Client: The target is an excisionase family DNA-binding protein from Selenomonas: MSKECDVLIMDDADRLLSVAEVATRMRTTQPFVRELIVCGFLGAISFGKNRRVPKSELNRFFSQYLGEDLPELLAERIAQREGCVGGGVFGVGRG

The starting binder is a nanobody, numbered sequentially along its chain: EVQLVESGGGLVQAGGSLRLSCAASGFTISDSIMYWYRQAPGKEREWVAAIFLGDDIAYADSVKGRFTISRDNSKNTVYLQMNSLKPEDTAVYYCNVYRYVNGDYHPDYWGQGTQVTVSS

Co-folded model of the target and the binder:
């Protein structure tokens, strides 16, 4: 079985990348990439439960966020979506 | 049952240090995004620090360089080391777990909080 990097030597700018391939290129985890997609930082095309990221979208993403701290941007966006007390976020599980 | 228990708060003089703990049960912290939030009287709750799966970390600008989030997976516990404390850090500090499972938010769980009071 060829190593994963054998696949990468066929770099095609129009190819759709899996979440796993994106995570490898970013040297991060698949869950982190999924959060980037869910929170709207990185666009993807849905194939049922699976998501694919066009290589052109990944390149746009890299250009857009060059110089930024992605964990900070993600943490802030997650907190903004969850930080509204009147919106019921903190009311889940209240007895 | 998911529970989060914060501890380690107290009264401290400005410039001092405290270490908060958040003991988690009912889930594995390494599978979750763990947050520290704080809420001062009359203010909305604000995030302070987050630790992601794979140990990427984020801090709010107001605490960068002074606070450090960490976790001990063997004790299922998250920590917040707070150094160079200022009166404006006075707040109730909450631990929170954020999870996203199967396309839906998992119910948010919060601890009861631990009071930190920084006197000048």
């Amino acid at each position: 079985m060829s190593k994963e990097c054998d696949v990468l030597i066929m770099d095609d700018a129009d190819r759709l990348l899996s979440v796993a391939e994106v995570a490898t290129r970013m040297r991060t985890t698949q869950p982190f990439v999924r959060e980037l997609i869910v929170c709207g930082f990185l666009g993807a095309i849905s194939f049922g439960k699976n998501r694919r990221v066009p290589k052109s979208e990944l390149n746009r993403f890299f250009s857009q966020y060059l110089g930024e701290d992605l964990p900070e941007l993600l943490a802030e966006r997650i907190a903004q979506r969850e930080g509204c007390v009147g919106g019921g976020v903190f009311g889940v599980g209240r007895g | 049952e998911v529970q989060l228990v914060e501890s380690g708060g107290g009264l401290v003089q400005a410039g001092g240090s405290l270490r908060l703990s958040c003991a988690a049960s009912g889930f594995t912290i390494s599978d979750s995004i763990m947050y520290w939030y704080r809420q001062a009287p009359g203010k909305e709750r604000e995030w302070v620090a987050a630790i992601f799966l794979g140990d990427d970390i984020a801090y709010a600008d107001s605490v960068k360089g002074r606070f450090t989030i960490s976790r001990d997976n063997s004790k299922n516990t998250v920590y917040l080391q707070m150094n160079s404390l200022k009166p404006e850090d006075t707040a109730v500090y909450y631990c929170n777990v954020y999870r996203y499972v199967n396309g839906d938010y998992h119910p948010d769980y919060w601890g009861q909080g631990t009071q930190v009071t920084v006197s000048s």

Consultant: Every structure and binding effect discussed here is computed, not measured.

Client: The first variant changes binder Y to W at position 35, A to H at 58 and N to R at 102. What is the predicted impact on binding strength?

Consultant: Y35 lies against target A75 and I78 and hydrogen-bonds to the A75 backbone. Binder A58 meets target P71 and E72, while N102 has no steady partner. Predicted binding strength decreases sharply. No reliable bound arrangement emerges. Larger rings may crowd the target helix, but no single mutation can be blamed.

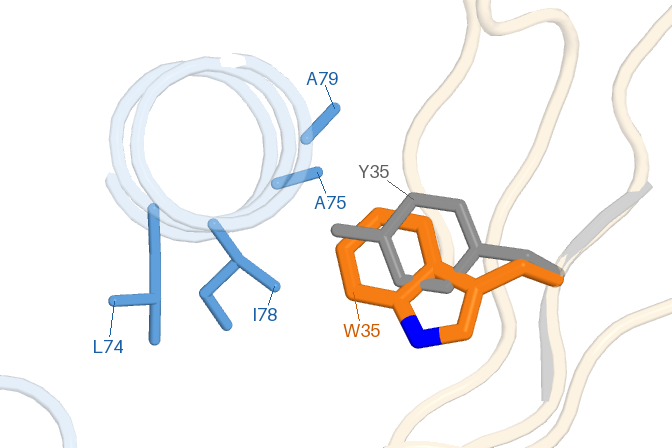
Y to W at 35 is overlaid on the earlier pose near target A75 and I78, with the old side chain gray, the new orange and target residues blue. The close-ups each come from a single predicted structure, whose polar contacts are dashed; the text counts only contacts that most of the models share.

Client: Is Y to F at position 35, alone, a downgrade from the starting design?

Consultant: This removes the hydroxyl that bonds to target A75. The prediction is an upgrade, making this the current lead. F35 still rests on target A75 and I78, suggesting that this nonpolar patch suits a plain ring better than one carrying a polar group.

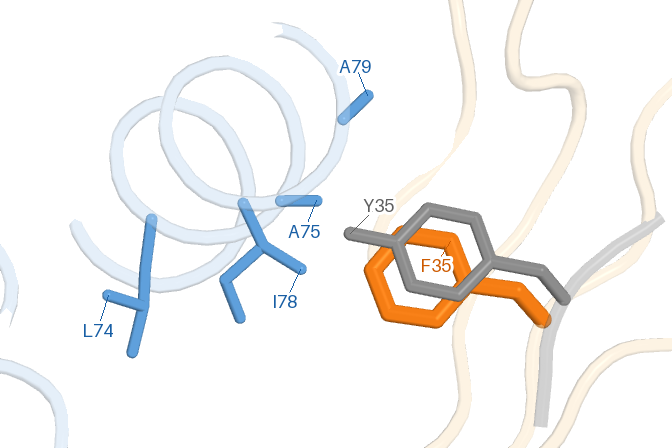
Y to F at 35 appears beside target L74, A75, I78 and A79.

Client: How do A to P at position 50, Y to L at 59 and P to W at 107 change predicted affinity?

Consultant: A50 grazes target A75, Y59 grazes target E72, and P107 makes no lasting contact. The mutations are predicted to lower affinity. P50 settles against target A75, but the binder shifts and its F52 loses that same residue. The rigid proline may be responsible, though it is not tested alone.

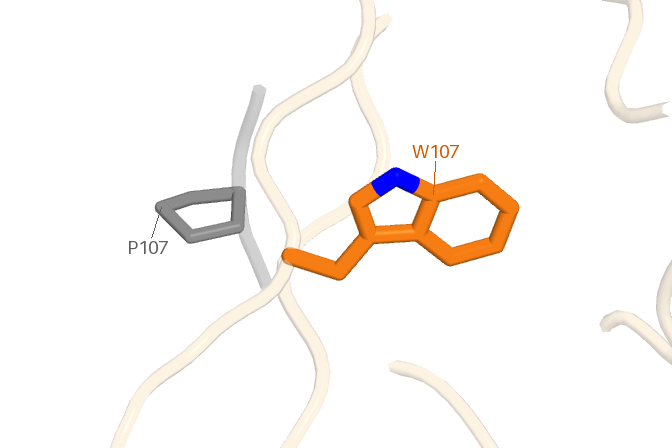
P to W at 107 is shown with the old binder overlaid on the new pose and no target residue nearby.

Client: What is the expected outcome of F to N at position 52, Y to T at 98 and Y to D at 105?

Consultant: F52, in CDR2, sits among target F32, P71, L74 and A75. In CDR3, Y98 meets target I78 and Y105 brushes target R81. Binding is expected to be greatly diminished. The binder finds no convincing placement, plausibly because three small polar groups cannot replace the aromatic surface removed.

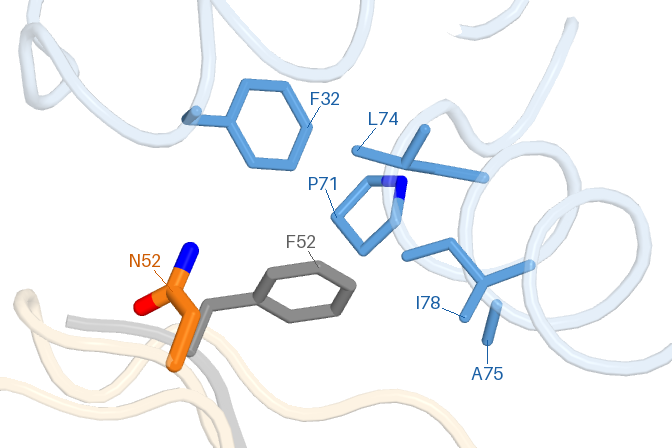
F to N at 52 is overlaid on the earlier pose among target F32, P71, L74 and A75.

Client: Should I expect F to G at position 35 to boost binding?

Consultant: F35 covers target A75 and I78. No, expect a steep decline. There is no dependable bound position, and since glycine has no side chain, it likely leaves a gap over that hydrophobic patch.

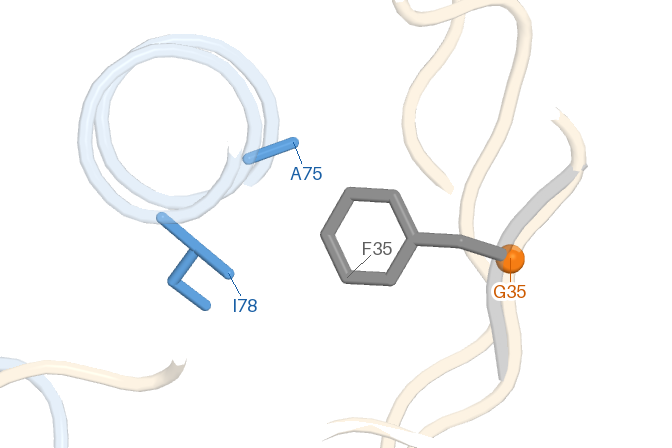
F to G at 35 is overlaid on the earlier pose beside target A75 and I78.

Client: Identify the impact of F to L at position 52.

Consultant: The ring touches target F32, P71, L74 and A75. Predicted binding strength is essentially unaffected, so F52 stays. Leucine keeps only P71 and L74, but binder L53 gains packing and a backbone hydrogen bond with target E35, and binder D56 reaches target F32. Those gains may offset the smaller hydrophobic side chain.

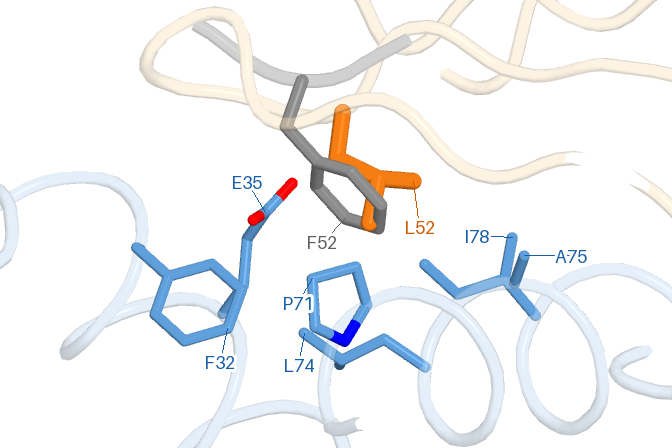
F to L at 52 is shown with target F32, E35, P71 and L74.

Client: Should I consider I to F at position 33, I to T at 57 and G to W at 103 a downgrade?

Consultant: Neither I33 nor G103 steadily touches the target, and I57 only skims its P71. No, this is a predicted upgrade, and all three enter the current lead. F33 meets target P31, E35 and I78, while W103 spreads over target V19, R34, I37, V38 and R51. T57 remains peripheral. Binder Y98 gains a hydrogen bond to target R81, and binder W47 loses one to target E76. The added aromatic packing likely helps, though the contributions cannot be separated.

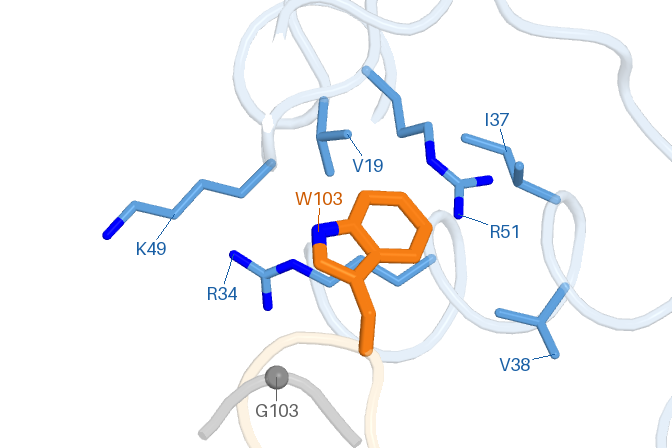
G to W at 103 appears with target V19, R34, I37, V38 and R51.

Client: How does F to Y at position 33 change predicted affinity?

Consultant: F33, in CDR1, rests on target P31, E35 and I78. The mutation greatly lowers the predicted affinity. Tyrosine keeps P31 and hydrogen-bonds to the target backbone at P31 and F32, but abandons E35 and I78. Binder L53, D56 and Y98 each lose a contact too. Satisfying the hydroxyl seems to cost more packing than it repays.

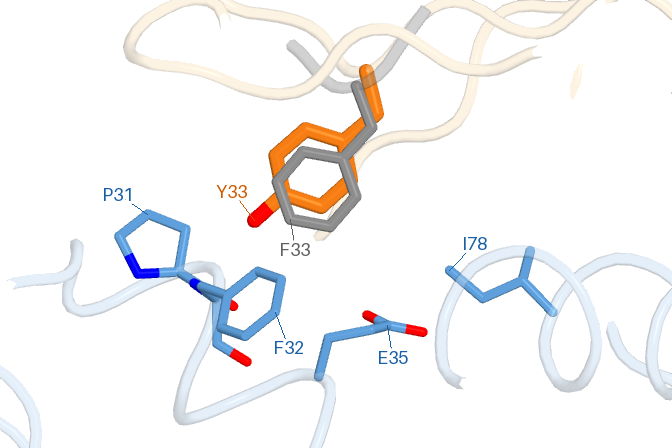
F to Y at 33 is shown among target P31, F32, E35 and I78.

Client: What outcome is expected from F to H at position 52?

Consultant: F52 occupies the pocket of target F32, P71, L74 and A75. Predicted binding is much diminished. Histidine retains only F32, the binder moves, and its Y98 loses hydrogen bonds to target E35 and R81. A polar ring appears poorly suited to this greasy pocket.

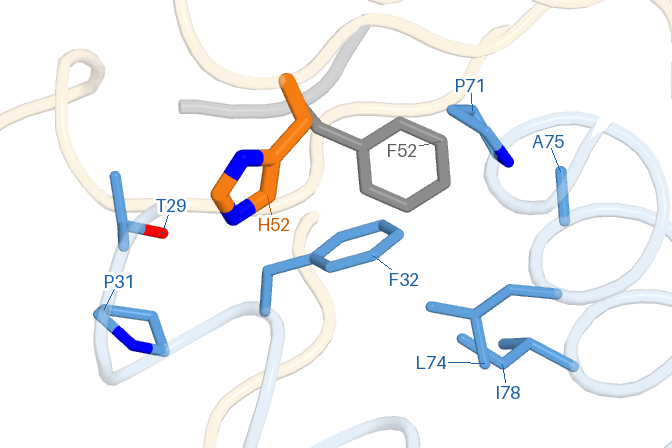
F to H at 52 appears near target F32, P71, L74 and A75.

Client: Should I expect a boost from F to M at position 52, Y to F at 98 and Y to L at 105?

Consultant: F52 fills that same pocket. Y98 hydrogen-bonds to target E35 and R81 and leans on E35 and I78, while Y105 bonds to target E82. No, expect a large decline. In a shifted complex, M52 holds only target P71 and A75, F98 keeps only target I78, and L105 has no steady contact. Weaker pocket filling and the missing hydroxyls may both contribute.

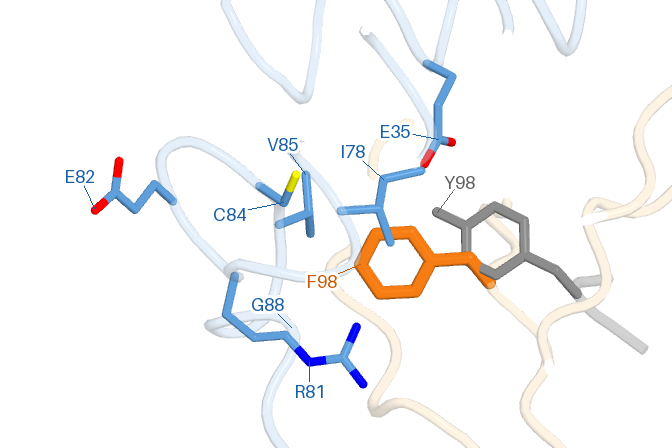
Y to F at 98 is shown with target E35, I78, R81 and E82.

Client: Identify the impact of L to S at position 53, T to I at 57 and Y to H at 98.

Consultant: L53 lies on target T29 and P31, T57 grazes target P71, and Y98 engages target E35, I78 and R81. Predicted binding strength increases, and this becomes the current lead. S53 hydrogen-bonds to target T29, and binder D56 gains a bond to target T28. H98 preserves the E35 bond and I78 packing, while I57 stays marginal. A better polar match to the target's threonine loop is one plausible explanation.

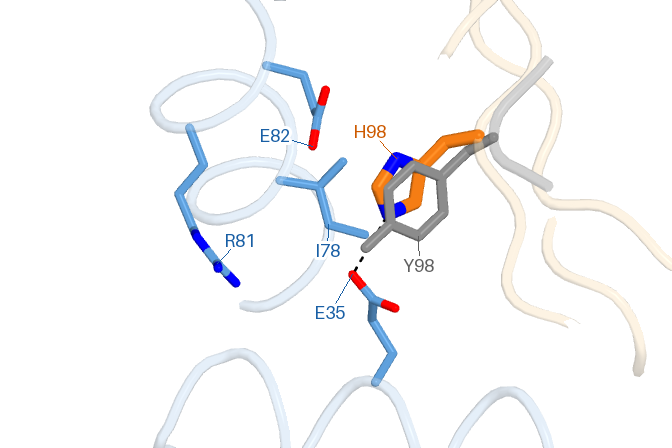
Y to H at 98 appears beside target E35, I78, R81 and E82.

Client: Is D to G at position 55 a downgrade from the current lead?

Consultant: D55 has no stable target partner. No, it is predicted to be a lateral move, and it is not kept. Glycine makes no steady contact either. Binder D56 loses its bond to target T28, which suggests that this bond matters little.

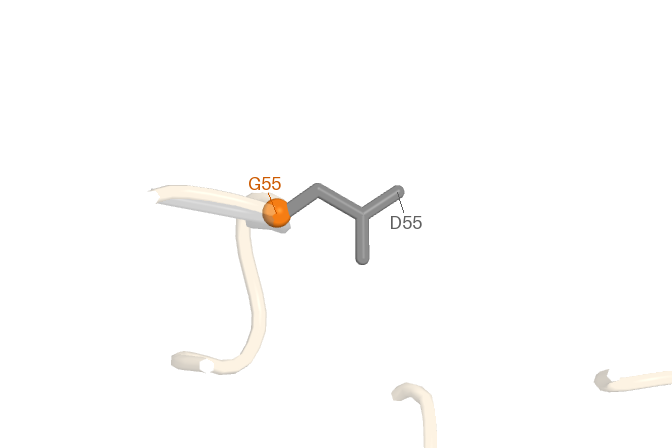
D to G at 55 is shown with no target residue close enough to draw.

Client: How do A to Y at position 58, Y to K at 59 and Y to R at 100 change predicted affinity?

Consultant: A58 sits against target P71 and E72, Y59 brushes E72, and Y100 rests on target E35 and V38. The computed affinity falls sharply. R100 keeps V38, forms a salt bridge with E35 and bonds to the target's C84 backbone, while binder D108 pairs with target R81. However, the binder shifts, Y58 and K59 lose E72, and D56 loses target T28 and P71. Bulk at 58 may disturb the fit more than the new charge pairs help.

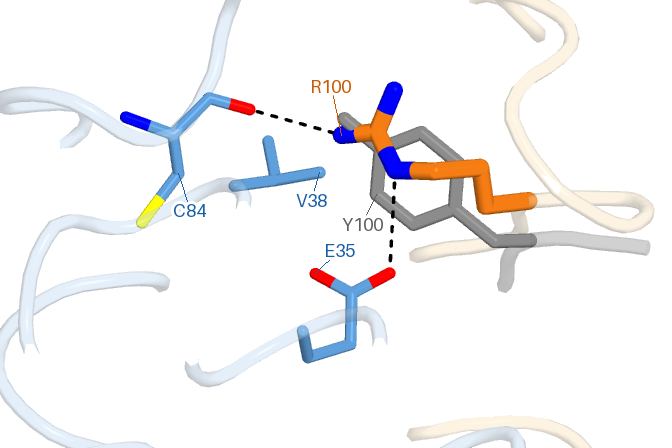
Y to R at 100 appears with target E35, V38 and C84.

Client: What is the expected outcome of F to W at position 52?

Consultant: F52 still contacts target F32, P71, L74 and A75. Binding is expected to be diminished. Tryptophan reaches all four, but binder F33 loses target I78, so the larger ring may fit at a neighbor's expense.

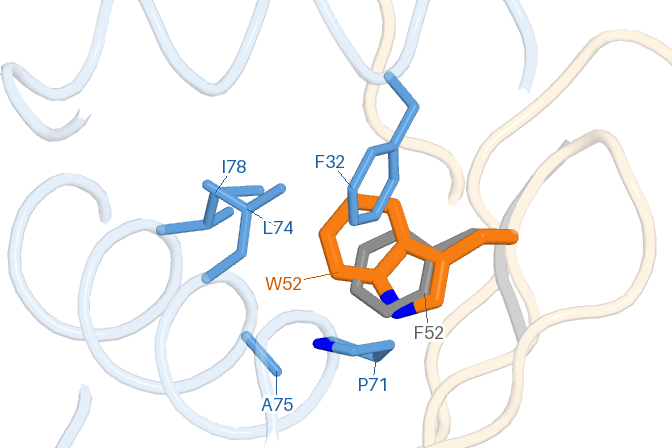
F to W at 52 is shown among target F32, P71, L74, A75 and I78.

Client: Should I expect F to I at position 33, S to L at 53 and W to G at 103 to boost binding?

Consultant: F33 touches target P31, E35 and I78, S53 bonds to target T29, and W103 covers the patch around target I37. No, expect a decline. The binder repositions, with I33 keeping only E35, L53 meeting P31, and G103 leaving its patch. This supports the value of the three replaced residues as a group.

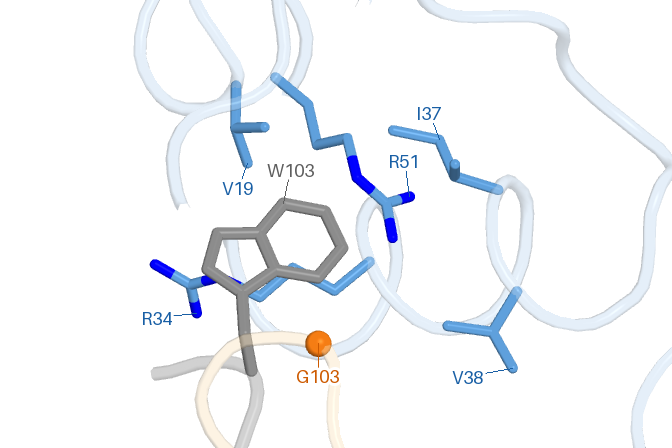
W to G at 103 appears beside target V19, R34, I37, V38 and R51.

Client: Identify the impact of S to L at position 53, H to Y at 98 and R to K at 99.

Consultant: S53 bonds to target T29, H98 engages target E35 and I78, and R99 has no steady partner. Predicted binding strength decreases. L53 trades the hydrogen bond for contact with target P31, Y98 adds target R81, K99 stays unengaged, and binder Y100 loses target E35. With both gains and losses, the contacts do not clearly explain the result.

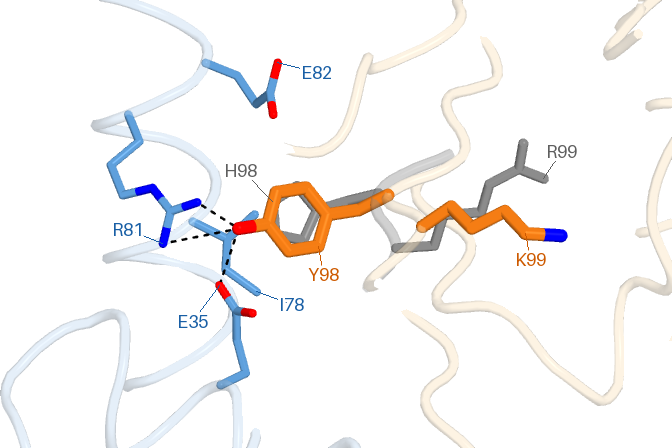
H to Y at 98 and R to K at 99 are shown with target E35, I78, R81 and E82.

Client: Which design comes out best overall?

Consultant: The current lead, which is predicted to bind far better than the start: EVQLVESGGGLVQAGGSLRLSCAASGFTISDSFMFWYRQAPGKEREWVAAIFSGDDIAYADSVKGRFTISRDNSKNTVYLQMNSLKPEDTAVYYCNVHRYVNWDYHPDYWGQGTQVTVSS

It carries I to F at position 33, Y to F at 35, L to S at 53, Y to H at 98 and G to W at 103. Position 57 is back to isoleucine.

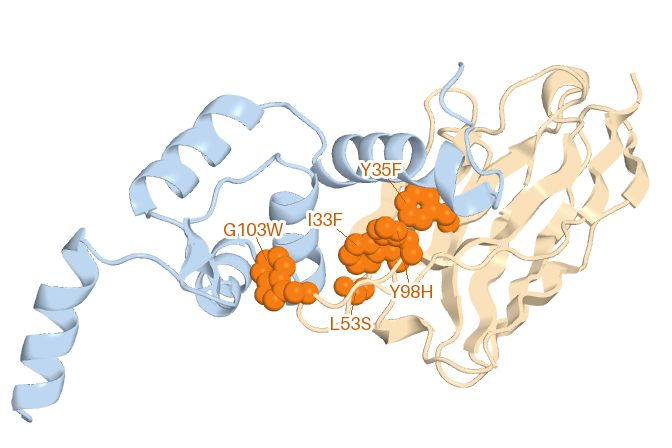
The final complex shows the target in pale blue and the binder in pale orange, with side chains that differ from the start as orange spheres.

Client: What does this target want from a binder?

Consultant: The predictions favor a hydrophobic center, with phenylalanines at binder positions 33, 35 and 52 covering target P31, F32, P71, L74, A75 and I78. At 33 and 35, phenylalanine beats tyrosine. Position 52 prefers a medium-sized nonpolar group, with leucine tolerated in an earlier lead.

Around that center, they favor W103 on the patch around target I37, a small polar S53 beside target T29, and H98 bonding to target E35, although these are only tested in combinations. Binder Y37 and W47 meet target A79, and Y100 and Y105 reach target V38 and E82, respectively.

Avoid an added hydroxyl at 33, glycine at 35, and polar or oversized rings at 52. Be wary of bulk at 58, which appears only in combinations predicted to do much worse. New hydrogen bonds and salt bridges do not assure better predicted binding when the surrounding packing suffers.